A nanobody against an MmcQ/YjbR family DNA-binding protein

The target, an MmcQ/YjbR family DNA-binding protein from a Gemmatimonadota bacterium: MPSFLLNGRFLARFRDNDTVLVLQLATISERDVLMELDPRAFFFTEHYRNYPAVLVRLAEVARPLLIDVVREAWRHVASLPPPRPRKKPARGRKRRERSRGPAAA

The starting nanobody, numbered sequentially along its chain: QVQLVESGGGLVQPGGRLRLSCAASGFTGPIFLMQWYRQSPGTERELVAAIFIRSGYTDYGDSVKGRFTISRDNAKTTVYLEMNSLKPEDTATYYCSAYQGGRRYWGRGTQVTVSS

Predicted starting complex, target first:
Amino acid sequence: MPSFLLNGRFLARFRDNDTVLVLQLATISERDVLMELDPRAFFFTEHYRNYPAVLVRLAEVARPLLIDVVREAWRHVASLPPPRPRKKPARGRKRRERSRGPAAA
Amino acid sequence: QVQLVESGGGLVQPGGRLRLSCAASGFTGPIFLMQWYRQSPGTERELVAAIFIRSGYTDYGDSVKGRFTISRDNAKTTVYLEMNSLKPEDTATYYCSAYQGGRRYWGRGTQVTVSS
């Protein structure tokens, strides 16, 4: 599944046949709070230990809570300063998104 | 300038009730999550209740489920904790917490004492 970007920065990605949503958060502490509140729905894998993202089991999360968490992720990413200078680079075939989130484990 | 101010604590008999309030001020944007925690001397801070401010989605610690209710006002700047069927074990300092902008804020706490 493709990554969803906002202003060139990672926001979200589906994993595991669209059963898991990876969401960008502001802090690891925010992930920890979500996991404490609903550990069936919110988790992380070792790949994300030091990265402020939360993984969400879509079959387990209550829809109103999912919407709230997605909106907060959106608000956070939208508040970030522009990525990288827009200096016109000597561009090759680098279609890669520079602000992509962590690679899937 | 961010403040969380708890009120409504006091002394109450077992089986009694209290209503705590936490007034939030000075935030520059919508609050994501507000929570009540409590702490007795010699113990770790314990989650009591949580409310996601936009949706009103709530959750509770196991020890208070069915007895306590968290809610918010229409302006979404004050949260309440309705505490019913109070027990001596509920004696603690109760702290309000808010997450906004990826950061957690704490109030100063209010004392609840349930005499046995």

All structures and effects on binding here are computed, not measured.

The first mutant swaps D to P at position 59, in CDR2, and computed binding goes up. D59 only grazes target L37, whereas proline rests against it, probably suiting a leucine better than a charged group does. Framework residues Y37 and L47 also gain contacts around target E36 and L37. This becomes the best design so far.

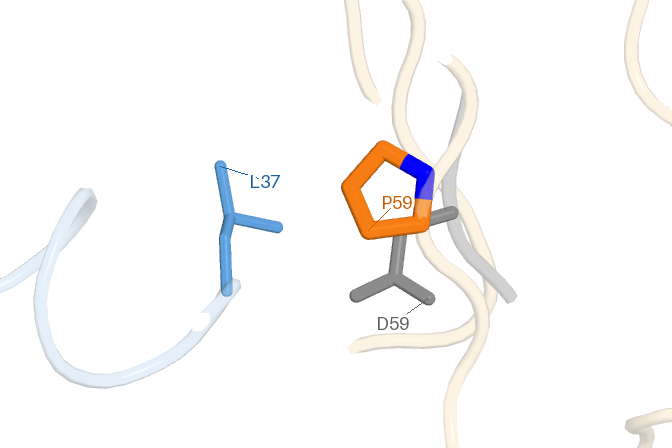
D to P at position 59 beside target L37, with the old side chain gray, the new one orange and target residues blue. In every panel, a dashed line is a polar contact in that particular model; the text counts only contacts that most of the models share.

Combining F to L at position 32, in CDR1, with Y to F at position 57, in CDR2, is predicted to impair binding. The nanobody docks differently: L32 makes no lasting contact, and F57 leaves target L65 for D68, V69 and E72, the patch F32 had covered. The pair is dropped.

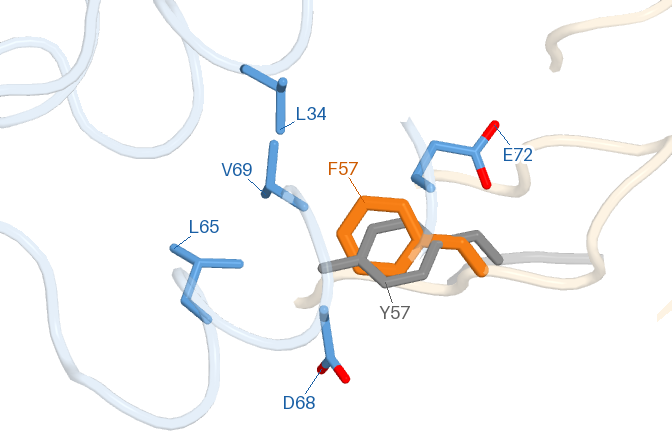
Y to F at position 57 with target L65, D68, V69 and E72, the old binder overlaid on the new pose.

With A to I at position 50, in CDR2, computed binding goes down sharply. Isoleucine still meets target L37, but binder L33 and L47 lose their hold on that residue. The larger side chain probably props the surfaces apart, and alanine stays.

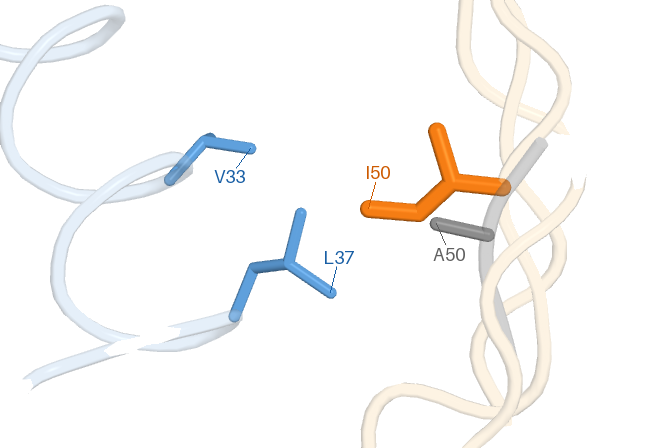
A to I at position 50, with target V33 and L37.

S to W at position 55, also in CDR2, is predicted to be very harmful. Serine touches target P64 and hydrogen bonds to D68, while the mutant cannot be placed reliably. A bulky ring likely fits poorly where a small hydroxyl serves, so serine is kept.

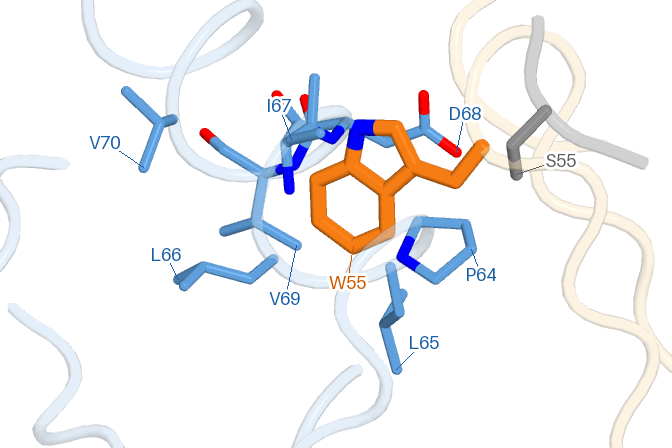
S to W at position 55 near target P64 through V70, the mutant overlaid on the earlier pose.

The next mutant pairs Y to F at position 57 with P back to D at position 59, and computed binding goes down. F57 stays on target L65 and adds A62, but D59 hardly reaches target L37, and binder L47 lets go of it. Undoing the first gain could explain this, though the swaps are not separated. Both are discarded.

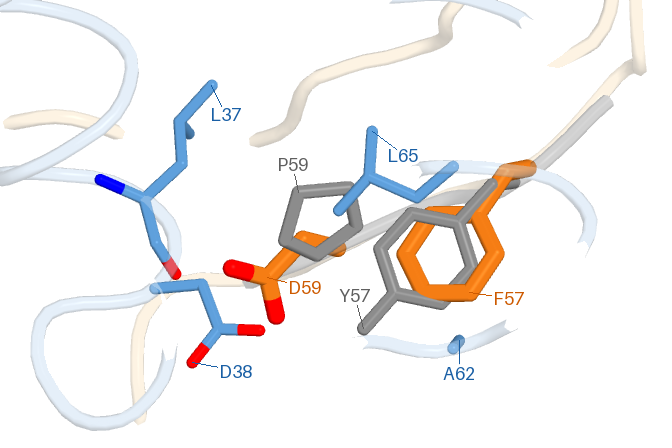
Y to F at position 57 and P to D at position 59, with target L37, D38, A62 and L65.

In CDR3, Y to L at position 99 together with G to D at position 101 is predicted to improve binding. Leucine gives up tyrosine's hydrogen bond to target S29 but remains against E30 and V33. Where glycine only brushed target R75, aspartate forms a salt bridge, despite the like charge of target E72 nearby. Binder G102 also gains a backbone hydrogen bond to target T27. Neither swap can be credited alone, and both join the best design so far.

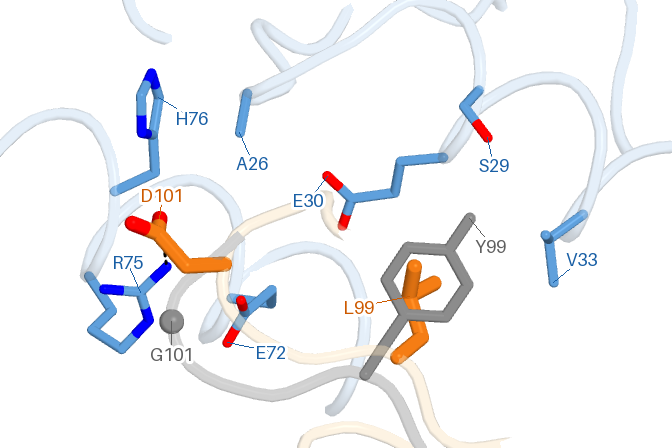
Y to L at position 99 and G to D at position 101, with target S29, E30, V33, E72 and R75.

Y to T at position 57 leaves computed binding about level. Tyrosine lies against target A62 and L65, while threonine only skims the area, suggesting that the ring contributes little. With nothing gained, Y57 stays.

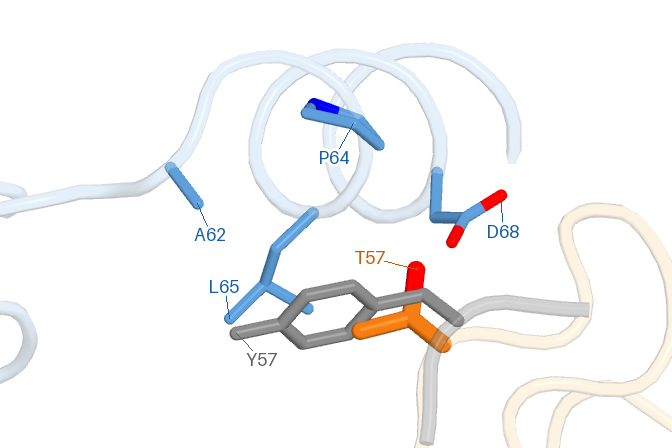
Y to T at position 57, with target A62, P64, L65 and D68.

R to P at position 104, in CDR3, is predicted to be harmless. Arginine makes only glancing contact with target V33 and E36, and proline has no consistent partner. The position appears peripheral, and the swap is not kept.

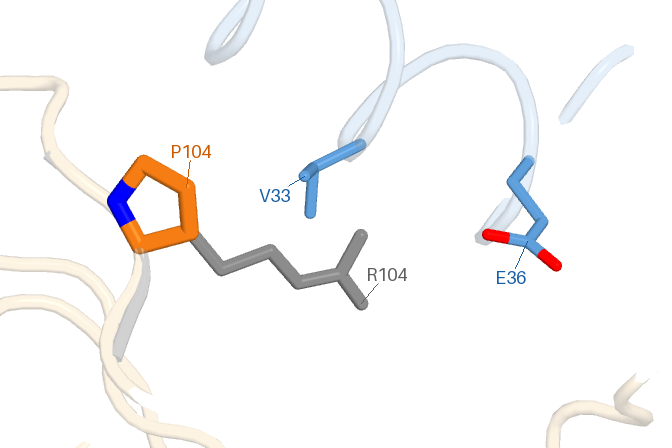
R to P at position 104, with target V33 and E36.

Computed binding hardly moves with R to D at position 54, in CDR2. Arginine lies against the like-charged target R71, whereas aspartate forms a salt bridge with target R75. Binder D101 loses its own bridge to R75, so the mutant may simply trade one for another. R54 remains.

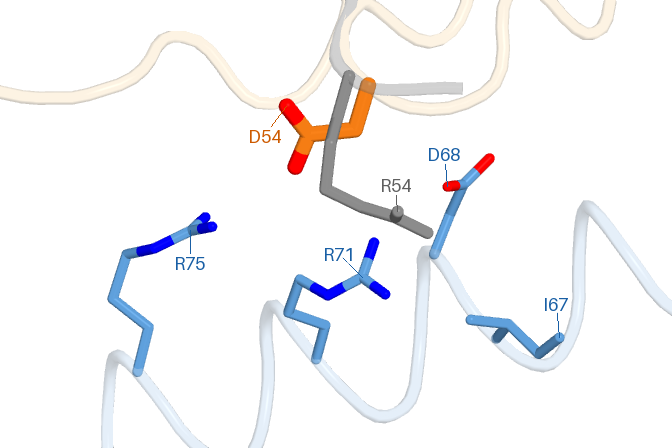
R to D at position 54, with target D68, R71 and R75.

F to H at position 32 plus Y to N at position 57 is predicted to impair binding severely. H32 hydrogen bonds to target E30 but gives up D68 and V69, and N57 leaves target A62 and L65 to hydrogen bond with D68. The pose shifts, taking binder F52 off target L34 and L37. New polar contacts seem a poor return for the lost hydrophobic ones, and the pair is dropped.

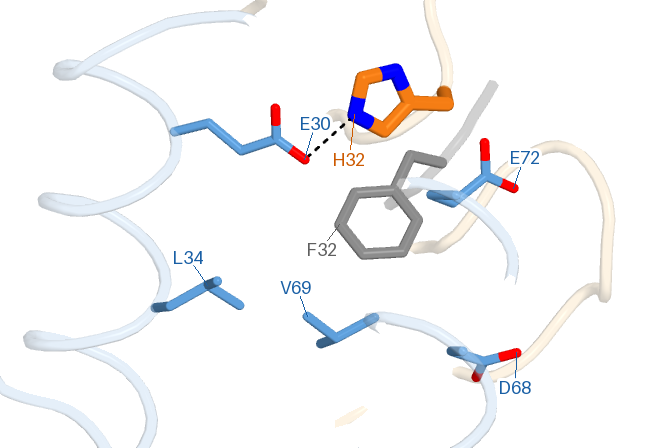
F to H at position 32, with target E30, L34, D68, V69 and E72.

R to Y at position 54 is predicted to be neutral. Tyrosine removes the like-charge pairing with target R71, spreads across D68, R71 and E72, and adds hydrogen bonds. Small losses at binder L33 and D101 may offset this, or the position may matter little. It is not adopted.

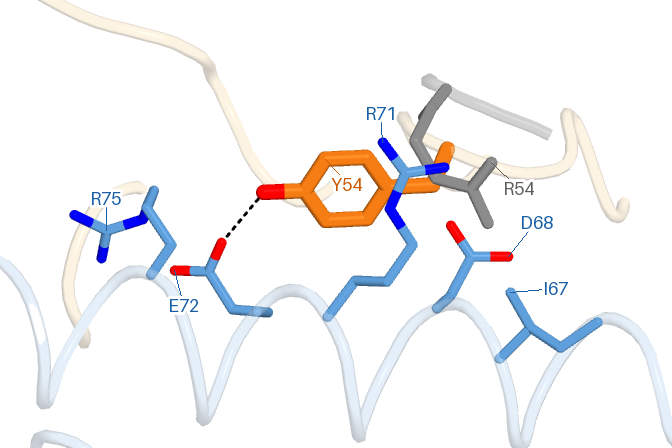
R to Y at position 54, with target D68, R71 and E72.

When Y to F at position 57 accompanies D to P at position 101, computed binding goes down steeply. No dependable pose remains to compare with Y57 on target L65 or D101 on target R75. Proline cannot form the salt bridge and may distort CDR3, but its effect is not isolated. Neither swap is kept.

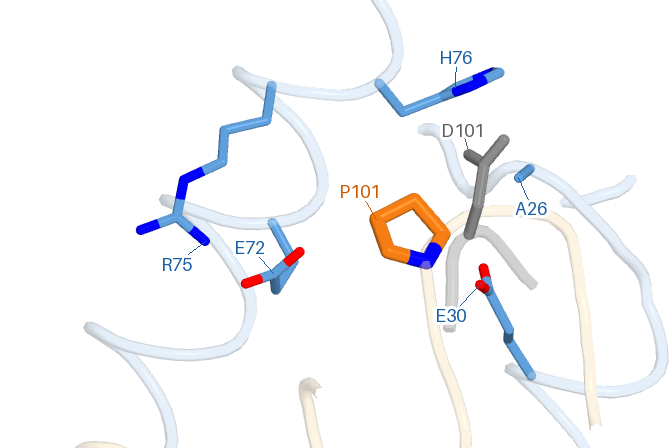
D to P at position 101, with target E72, R75 and H76.

Two CDR2 swaps, F to Y at position 52 and P to E at position 59, are together predicted to be helpful. Tyrosine keeps phenylalanine's contacts with target L34, L37 and L65, losing D68. Glutamate lies against target L37, from which proline had by now drifted, although it approaches the like-charged D38. Binder F32 gains target L34, and binder D101 hydrogen bonds to target H76. Fuller coverage of the leucines may explain the gain, and this is now the best design so far.

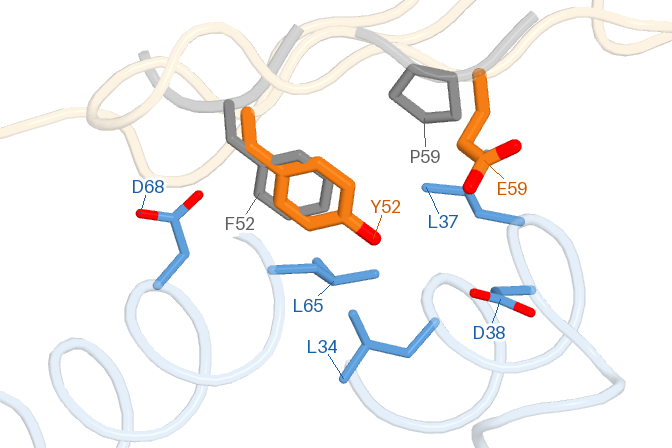
F to Y at position 52 and P to E at position 59, with target L34, L37, D38 and L65.

R to K at position 54 with S to L at position 55 is predicted to be strongly harmful. In a shifted pose, lysine leaves target R71 for salt bridges with E30 and E72. Leucine loses serine's hydrogen bond to target D68 and covers D68, V69 and E72, while binder F32 comes off target L34, D68 and V69. Since position 54 tolerates other swaps, leucine is the likelier cause. Both are left behind.

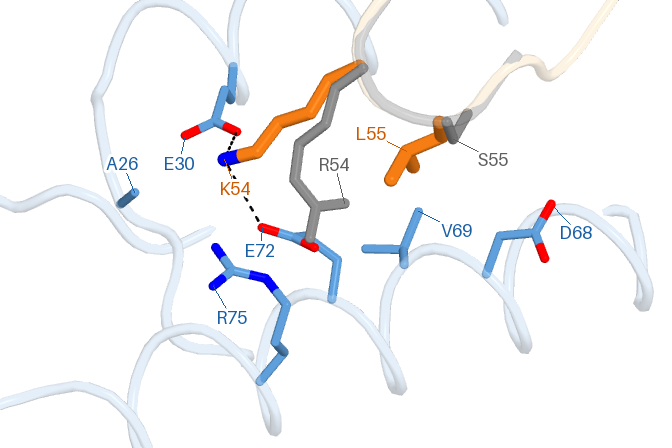
R to K at position 54 and S to L at position 55, with target E30, D68, V69 and E72, the old binder overlaid on the new pose.

Computed binding goes far down with D to W at position 101 and G to D at position 102. The old residues engage target R75, H76 and T27, but the mutant has no trustworthy pose, so contacts cannot assign the blame. It is discarded.

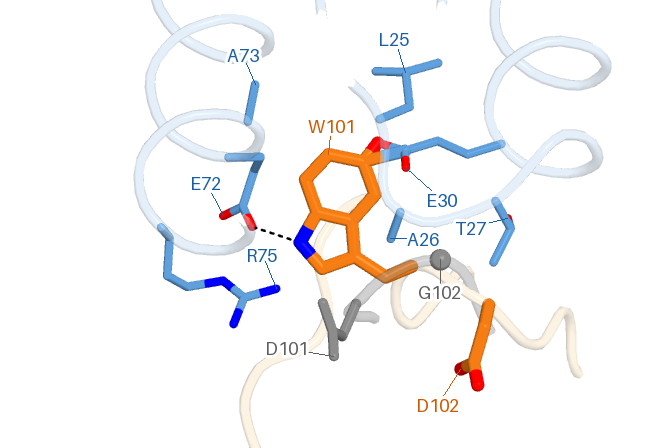
D to W at position 101 and G to D at position 102, with target A26, T27, E72 and R75.

On its own, D to N at position 101 makes little difference to computed binding. Asparagine replaces the salt bridge to target R75 with a hydrogen bond, loses the bond to H76 and avoids the like charge of E72. A neutral polar group apparently suffices, though D101 is retained.

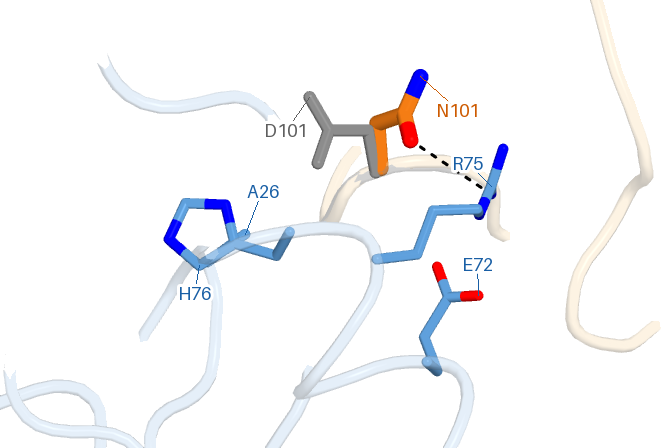
D to N at position 101, with target E72, R75 and H76.

G to D at position 102 alone is predicted to impair binding greatly. Glycine's backbone hydrogen bond to target T27 gives way to a side chain against A26 and T27, and binder D101 loses its bond to target H76. This close approach probably needs glycine's small size or flexibility, so G102 stays. The swap could also account for the loss seen alongside W101.

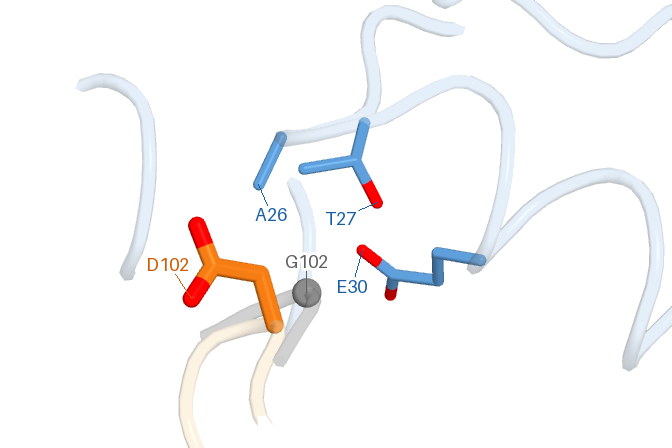
G to D at position 102, with target A26, T27 and E30.

F to G at position 32 combined with Y to S at position 57 sends computed binding sharply down. The rings that covered target L34, D68, V69 and E72, and A62 and L65, are gone, and no reliable pose emerges. As threonine is tolerated at 57, losing F32 is the more plausible cause. The pair is dropped.

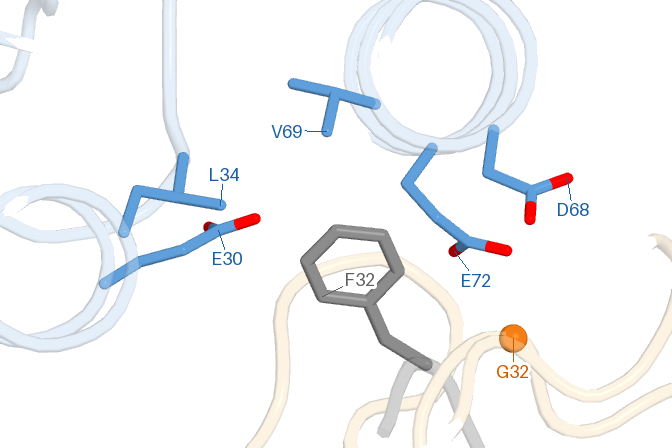
F to G at position 32, with target L34, D68, V69 and E72.

The best design overall carries Y52, E59, L99 and D101, and is predicted to bind far better than the start, with a confidently modelled interface: QVQLVESGGGLVQPGGRLRLSCAASGFTGPIFLMQWYRQSPGTERELVAAIYIRSGYTEYGDSVKGRFTISRDNAKTTVYLEMNSLKPEDTATYYCSALQDGRRYWGRGTQVTVSS

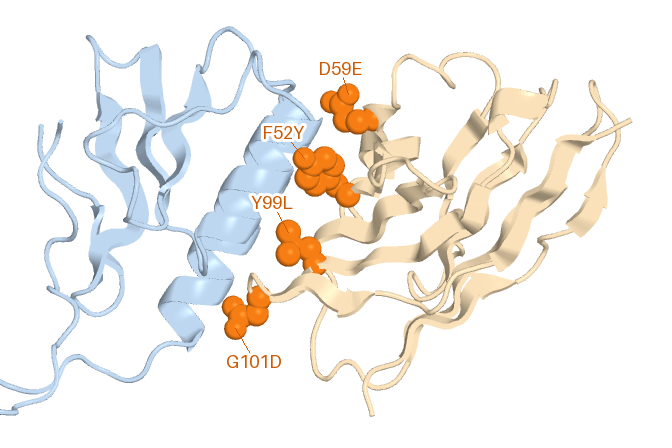
The final complex, with the target pale blue, the binder pale orange and side chains that differ from the start as orange spheres.

The predictions favor a binder that covers the target's hydrophobic helical patch of V33, L34, L37, L65 and V69. Binder F32 and Y52 supply aromatic rings, L33 and L99 meet target V33, and L47, A50 and E59 surround target L37. Every mutant replacing F32 fares worse, although each also changes position 57. At position 59, proline and glutamate both appear in improved designs, while aspartate barely reaches the target.

Around this patch, the predictions favor small or polar binder residues: alanine at 50, serine at 55 for target D68, aspartate or asparagine at 101 for target R75, and glycine at 102 for target T27. Positions 54, 57 and 104 tolerate the single swaps tried. They disfavor added bulk at 50, 55 or 102, and new hydrogen bonds or salt bridges that come at the cost of hydrophobic coverage.